Side-chain replacements in a nanobody against a cupin

The starting design was a 121-residue nanobody (VHH), modelled against a cupin from a Gemmatimonadota bacterium. Numbering runs sequentially along each chain and follows no antibody scheme.

Target: MAAAREARQNGAAAEAGPDVKRFERPDRRLVFEQGSLEAIKVGGRMIGKGSYGPGWKWSRAAGGGGLPAHVGVVLSGRAKARERAGRETDLLPGDCFHLTTATDLRVVGYRPCEILYVSGVEGLMHKLQRQQ

Starting nanobody: EVQLVESGGGLVQPGGSLRLSCAASGRSFRRAEMGWFRQAPGKGRELVASISAVLFITYYPDSVEGRFTISRDNAKRMVYLQMNSLRAEDTAVYYCAAHLHDEDTGDTDYWGQGTQVTVSS

This is the structural model for those sequences.
Amino acid sequence: MAAAREARQNGAAAEAGPDVKRFERPDRRLVFEQGSLEAIKVGGRMIGKGSYGPGWKWSRAAGGGGLPAHVGVVLSGRAKARERAGRETDLLPGDCFHLTTATDLRVVGYRPCEILYVSGVEGLMHKLQRQQ
Amino acid sequence: EVQLVESGGGLVQPGGSLRLSCAASGRSFRRAEMGWFRQAPGKGRELVASISAVLFITYYPDSVEGRFTISRDNAKRMVYLQMNSLRAEDTAVYYCAAHLHDEDTGDTDYWGQGTQVTVSS
């Protein structure tokens, strides 16, 4: 009786709920000069969060490797994407963006730029990890 | 549009303190995000503190968090960096910097000439 009650109470309290994770405890974490990149698997999807310090630049961090295709949202700070032809695009908080070509990405201003990655974080991690 | 002159660098023992000052001139100082950067020999220039123009929101990287404090006085056109608990790895040239964003002309950075900080026994 007592043991069965405990089992039922624990089972009812542990009934399945939403899958909840935090980037502070990521499934993968990569730390590099002036930044970090975390990835978590949630609902079968790999999403990521990049934090890039002032002065950070993709071409320096990846050793000249091209920026892999990805979709992201700027959470805070500011960045610029520079195409080979020299055109620059501002990435500001709230911007949703898709980069599919080799571009250079750099932080502007004196605060970190934080980006939520909806897709493509694996490619970013792979290229940055090779430069450690 | 912004000119910056740093002062207050010098030689200090580990565990000591030093206060850097940055005198700013120009019409745009009040709109500028201000920062302190440092560059050690053979390394890239890195931000160590920043403060926003409007709400004076500050940022510090982990390497100096809790040891360095940036402040600004817009009336006196001054920016300060209080550095406490100094370590040998804090040895570098320290630069005051200003970042301006203009909707028409884009982003511009202004730099001071730098002041040497040496932390040594």

The binder sat around the target's loop residue Tyr110. Its Glu33 (CDR1), Ser50 (CDR2), Ala98 and Asp109 (both CDR3) hydrogen-bonded to that tyrosine, with framework Phe37 and Leu47 packed against it. Nearby, binder His101 and Asp107 met target Arg78, and Asp107 also paired with Lys80.

All structures and binding changes here were computed, and none was measured in the lab. Each step was built on the best design so far, called the template.

Step 1. Carrying A97M + H99Y, the binder was predicted to attach far less firmly. In CDR3, Ala97 had rested against target Tyr110, and His99 against Gly109 and Tyr110. The variant had no reliable pose. Enlarging either residue could have crowded the loop, but their effects could not be separated. The template stayed.

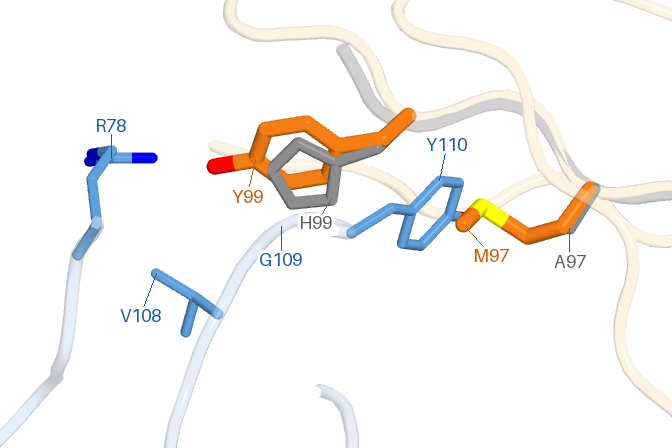
A97M + H99Y laid onto the template's pose near target Gly109 and Tyr110, with old side chains gray, new ones orange and target residues blue. Dashes in these pictures mark polar contacts in a single prediction; some don't hold up in repeat predictions, and the text doesn't count them.

Step 2. With E33D + T58S included, the binder was expected to underperform the template. Glu33 had packed on target Tyr110 and hydrogen-bonded to its backbone, while Thr58 in CDR2 only grazed Arg111. The new pose was uncertain. Aspartate keeps the charge but is one carbon shorter, so lost reach was a possible cause. Neither replacement was kept.

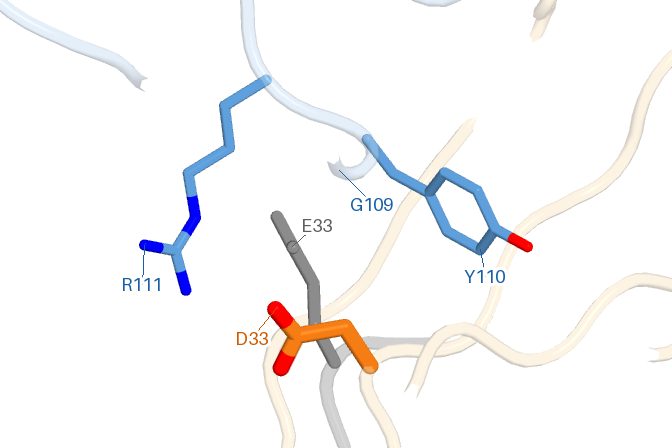
E33D beside target Gly109, Tyr110 and Arg111.

Step 3. D107I + D109E rendered the modelled binder much less sticky toward the target. Asp107 had formed salt bridges with target Arg78 and Lys80, and Asp109 had hydrogen-bonded to Tyr110. Isoleucine cannot pair with a charge, and the longer glutamate may have misplaced its carboxylate, though no dependable pose emerged to show this. The pair was dropped.

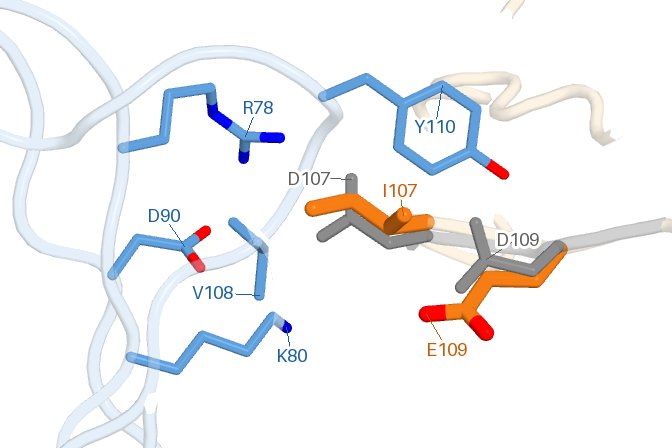
D107I + D109E laid onto the template's pose near target Arg78, Lys80 and Tyr110.

Step 4. The H101F + E103Y variant's affinity was estimated to be higher than the template's. Phe101 gave up histidine's hydrogen bond to target Arg78 but packed on both Arg78 and Asp90. Position 103, also in CDR3, made no steady contact before or after, and binder Asp109 stopped packing on Tyr110. The broader packing at 101 may have helped, although neither replacement was tested alone. This became the template.

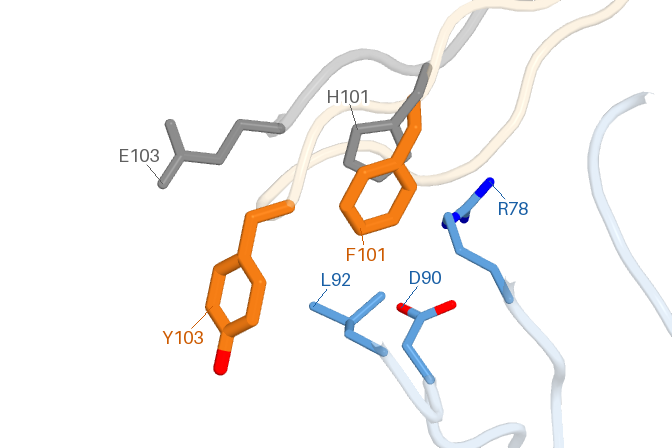
H101F + E103Y with target Arg78, Asp90 and Leu92.

Step 5. By prediction, the L55R + H99Y variant bound about as well as the template. Position 55 in CDR2 had no lasting target contact either way. Tyr99 kept histidine's packing on target Gly109 and Tyr110 and added Arg78, whose salt bridge passed from binder Asp107 to Glu33. Tyrosine evidently could fit at 99, making Met97 the likelier problem in step 1. The template was unchanged.

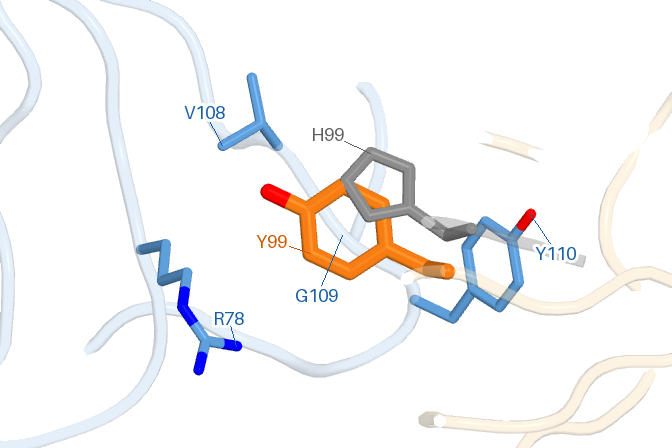
H99Y with target Arg78, Gly109 and Tyr110.

Step 6. Carrying G35L + H99D + D107S, the binder was computed to attach far less firmly, and it found no convincing pose. Gly35 in CDR1 had just brushed target Tyr110, perhaps leaving no room for leucine. The variant also lost the His99 ring from the target loop and the Asp107 charge from beside Arg78 and Lys80. Any of these could have mattered, and all were discarded.

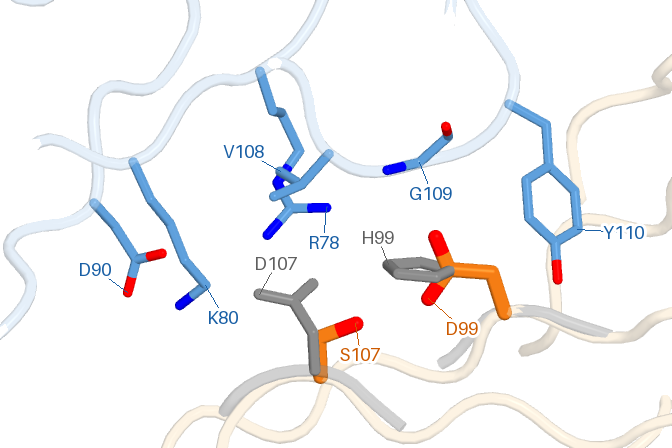
H99D + D107S laid onto the template's pose near target Arg78, Lys80 and Tyr110.

Step 7. With Y59R + F101R + D109R included, the binder was expected to fall far short of the template. Tyr59 in CDR2 had lain against target Pro54 and Pro112, Phe101 against Arg78 and Asp90, and Asp109 had bonded to Tyr110. The variant could not be placed with confidence. Three added arginines were plausibly repelled by a surface already bearing Arg78, Lys80 and Arg111. None was retained.

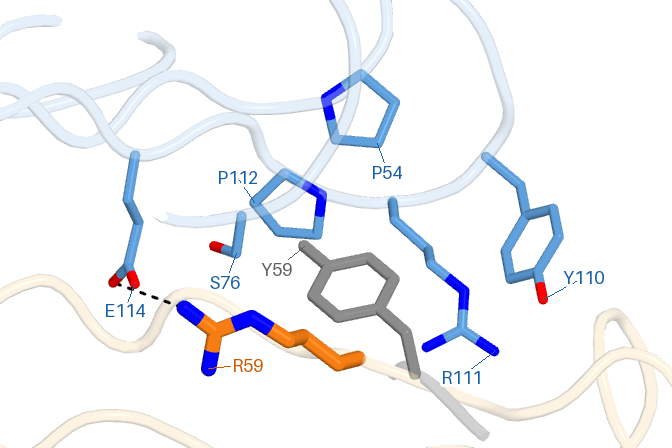
Y59R with target Pro54, Arg111 and Pro112.

Step 8. E33S + G35N made the binder much less sticky in the model, with no trustworthy pose. In this template, Glu33 both held target Tyr110 and formed a salt bridge with Arg111. Serine lacks its length and charge, while asparagine added bulk where Gly35 bordered Tyr110. Either could have disturbed the site, and the template stayed.

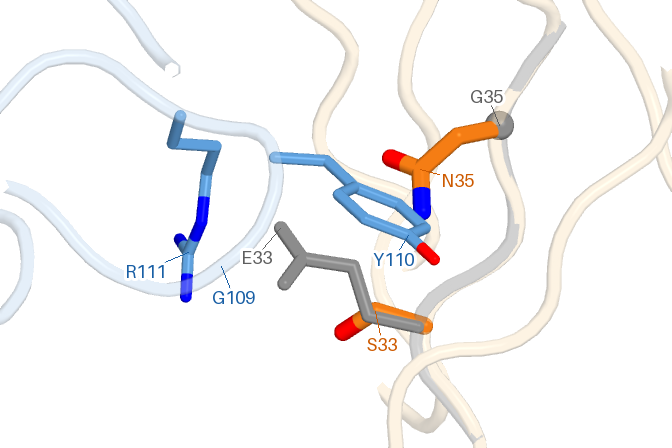
E33S + G35N laid onto the template's pose near target Tyr110 and Arg111.

Step 9. The H99Y + F101D variant's affinity was estimated to exceed the template's. The pose shifted. Tyr99 lay along target Val108, Gly109 and Tyr110, making a backbone hydrogen bond to Tyr110. Asp101 traded phenylalanine's packing on Arg78 and Asp90 for salt bridges with the strand residues Lys80 and Arg106, despite the nearby negative charge of Glu88. Binder Glu33 switched its salt bridge from Arg111 to Arg78, and Ser50 lost its hydrogen bond to Tyr110.

Since the Tyr99 variant in step 5 had brought no gain, an acid between two basic residues was the likelier explanation, though the replacements may have cooperated. Both entered the template.

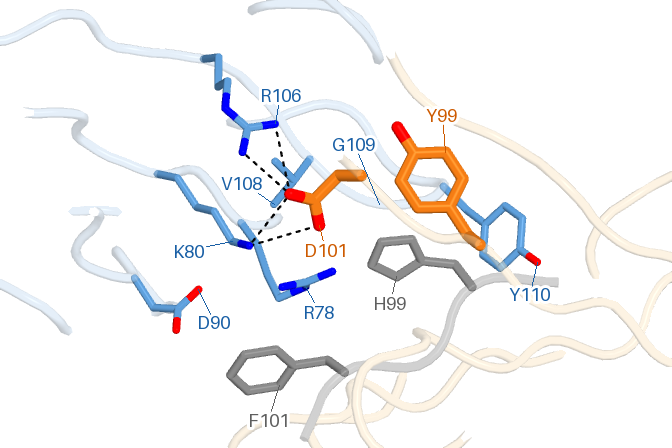
H99Y + F101D with target Lys80, Arg106, Val108 and Tyr110.

Step 10. The S52A + A98V + Y99G variant was predicted to bind far less tightly than the template. Ser52 in CDR2 had touched target Arg78, and Ala98 and Tyr99 had made backbone hydrogen bonds to Tyr110. No reliable pose remained. Glycine removed the ring covering target Val108 through Tyr110, and branched valine may have strained the adjoining backbone. The set was dropped.

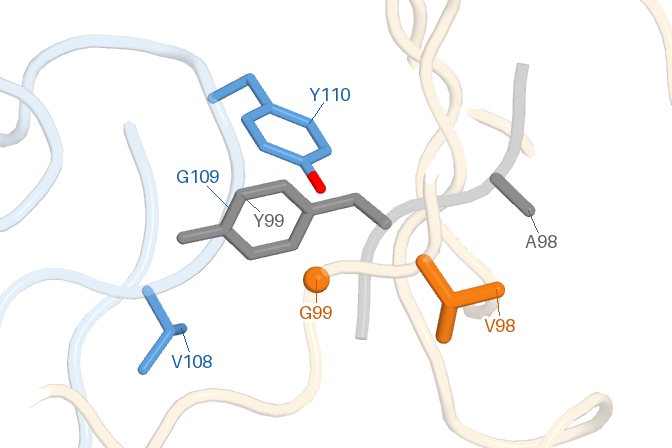
A98V + Y99G with target Val108, Gly109 and Tyr110.

Step 11. Carrying G35I + Y99M, the binder was expected to attach far less firmly, and its placement was uncertain. Flexible methionine may have been a poor substitute for the flat Tyr99 ring against the target loop. Isoleucine again put bulk beside target Tyr110 at position 35, where every enlargement had come in a losing variant, though never alone. The template stayed.

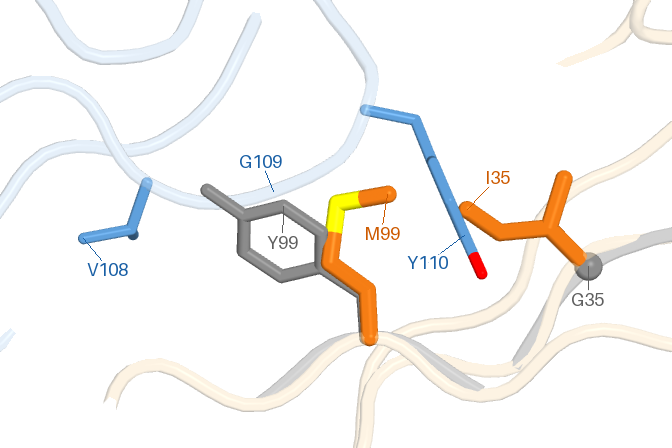
G35I + Y99M laid onto the template's pose near target Val108, Gly109 and Tyr110.

Step 12. With V54I + L55R + I57F included, the binder was predicted to outbind the template. All three lay in CDR2. Val54 had only skimmed target Asp90 and Leu92, whereas Ile54 packed on Asp90. Arg55 preserved leucine's contact with Leu92 and added a salt bridge to Asp95. Phe57 extended isoleucine's contact with Leu92 to Pro93.

The larger side chains appeared to cover this patch more fully, though their individual shares were unknown. Arg55 had found no partner in step 5, so its salt bridge probably depended on the shifted pose. All three were carried forward.

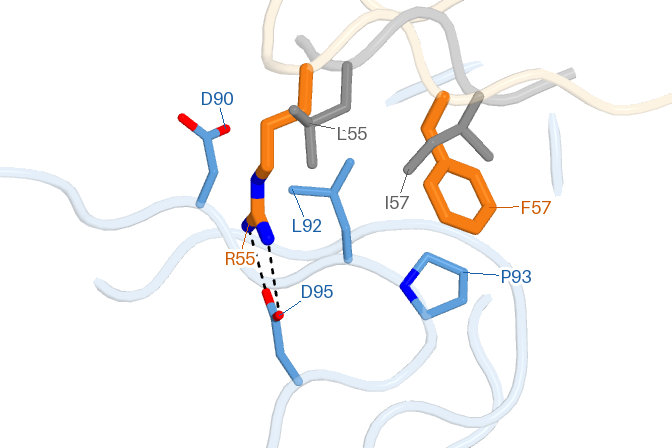
L55R + I57F with target Asp90, Leu92, Pro93 and Asp95.

Step 13. E33D + A98G left the modelled binder less sticky toward the target. Asp33 kept the salt bridge to target Arg78, but packed on Gly109 in place of Arg78 and Tyr110. Gly98 kept its backbone hydrogen bond to Tyr110, while neighbouring Ala97 lost its own. New contacts elsewhere, including a salt bridge from binder Asp107 to Arg106, did not compensate. Shorter reach at 33, as suspected in step 2, or a looser CDR3 could explain the result. Neither replacement was kept.

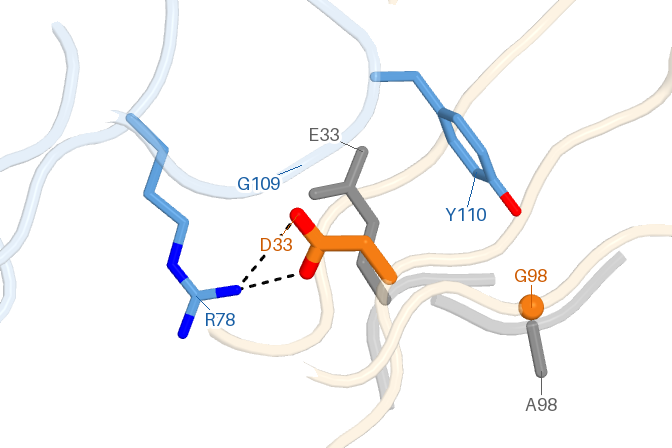
E33D + A98G with target Arg78, Gly109 and Tyr110.

Step 14. The Y59D + A98S + Y103N variant's affinity was estimated to be far below the template's. Tyr59 had packed on target Arg111, and the Ala98 backbone had bonded to Tyr110. Tyr103, without a steady contact when introduced, by now lay against target Lys57, Arg82, Asp104 and Arg106, hydrogen-bonding to Lys57 and Asp104. Losing two aromatic rings probably cost much of this packing, but there was no dependable pose to check. The template stayed.

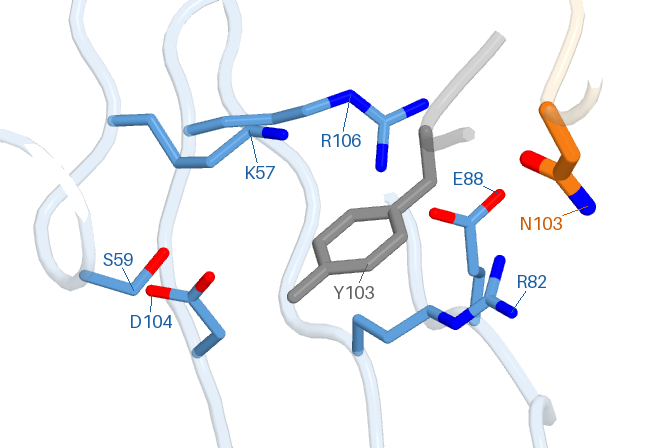
Y103N laid onto the template's pose near target Lys57, Arg82, Asp104 and Arg106.

Step 15. By prediction, the R55K + Y99P + D104I variant bound far less tightly than the template and had no convincing pose. Lysine kept the charge with which Arg55 had met target Asp95. Proline, however, lacks both tyrosine's aromatic ring and a backbone NH, and isoleucine could not maintain the salt bridge from binder Asp104 in CDR3 to target Arg82. These two seemed the likelier causes, and all three were discarded.

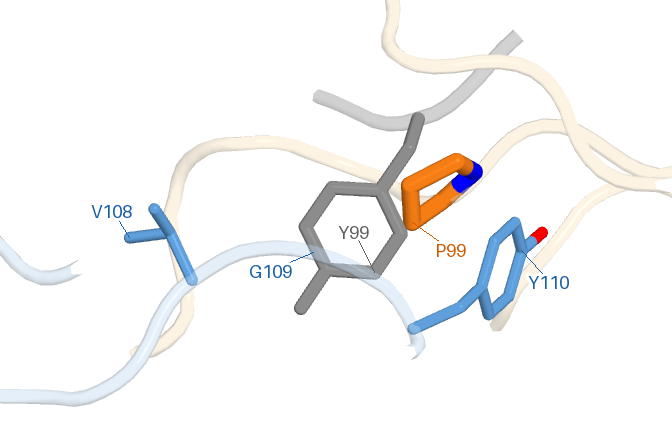
Y99P with target Val108, Gly109 and Tyr110.

Step 16. Carrying S52Y + D101I, the binder was computed to attach far less firmly. Where Ser52 had touched only target Arg78, Tyr52 packed on Gly77, Arg78, Pro93 and Arg111 and hydrogen-bonded to the backbone of the first two. Ile101 packed on Arg78, Lys80 and Val108, but lost the salt bridges to Lys80 and Arg106. The link from binder Glu33 to Arg78 also broke, while Asp107 picked up Arg106. The added packing apparently did not make up for the lost charge pairs. The pair was dropped.

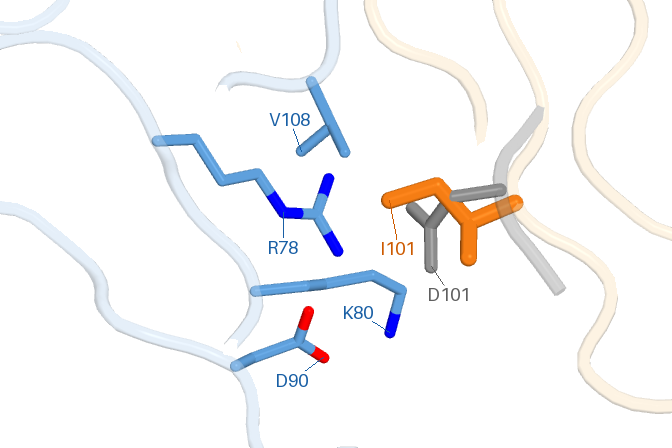
D101I with target Arg78, Lys80 and Val108, the old binder laid onto the new pose.

Step 17. With E33R + Y99H included, the binder was expected to underperform the template by a wide margin, and no reliable pose was found. Arg33 put a positive charge where glutamate had paired with target Arg78. Histidine had served at 99 in earlier templates, so repulsion at 33 was the stronger suspect, although the shifted pose may also have relied on Tyr99. The template stayed.

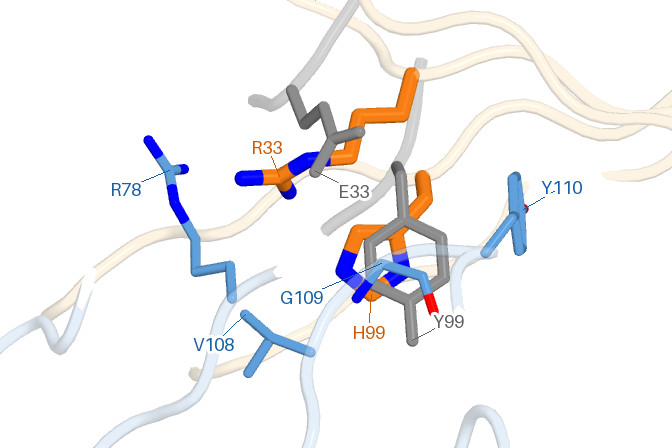
E33R + Y99H with target Arg78, Gly109 and Tyr110.

Step 18. R55I + Y59R rendered the binder much less sticky in the model, leaving its placement uncertain. Isoleucine could not form Arg55's salt bridge to target Asp95, and arginine replaced the Tyr59 ring that had rested on Arg111. Uncharged leucine had been workable at 55 earlier, which pointed tentatively to like-charge repulsion at 59. Neither replacement was kept.

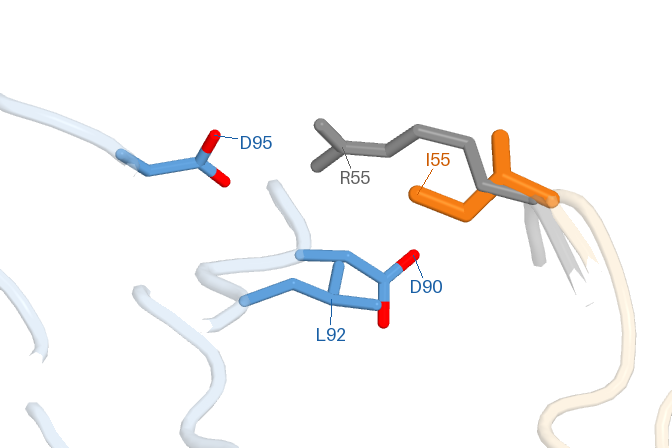
R55I laid onto the template's pose near target Asp90, Leu92 and Asp95.

The best design was the template from step 12, which differed from the start by V54I + L55R + I57F + H99Y + H101D + E103Y. It was predicted to bind far better than the starting nanobody, with a confidently modelled interface.

Final nanobody: EVQLVESGGGLVQPGGSLRLSCAASGRSFRRAEMGWFRQAPGKGRELVASISAIRFFTYYPDSVEGRFTISRDNAKRMVYLQMNSLRAEDTAVYYCAAYLDDYDTGDTDYWGQGTQVTVSS

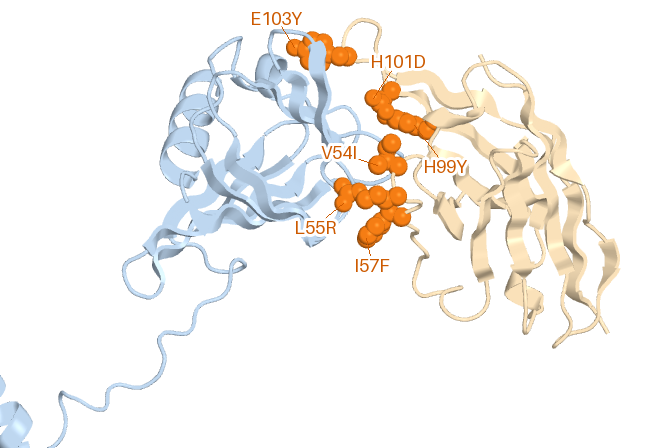
The final complex, with the target pale blue, the binder pale orange and side chains that differ from the start shown as orange spheres.

The predictions favored a binder that enclosed target Tyr110, using Phe37, Leu47 and Tyr99 for packing and positions 97 to 99 for backbone hydrogen bonds. Small residues at 35, 97 and 98 appeared to suit this close fit. Around it, they favored acids facing the target's basic residues: binder Glu33 at Arg78, Asp101 at Lys80 and Arg106, and Asp104 at Arg82. Binder Tyr59 and Tyr103 supplied rings against long charged side chains. In CDR2, Ile54 and Phe57 covered the target patch of Asp90, Leu92 and Pro93, and Arg55 paired with Asp95.

The predictions disfavored variants with bulk at binder positions 35 or 97, a shorter side chain at 33, no aromatic ring at 59 or 99, or an isoleucine in place of Asp101. Arginine at 33, 59 or 101, facing the target's own positive charges, also appeared only in losing variants. Because replacements always came in groups, each of these preferences remained an inference.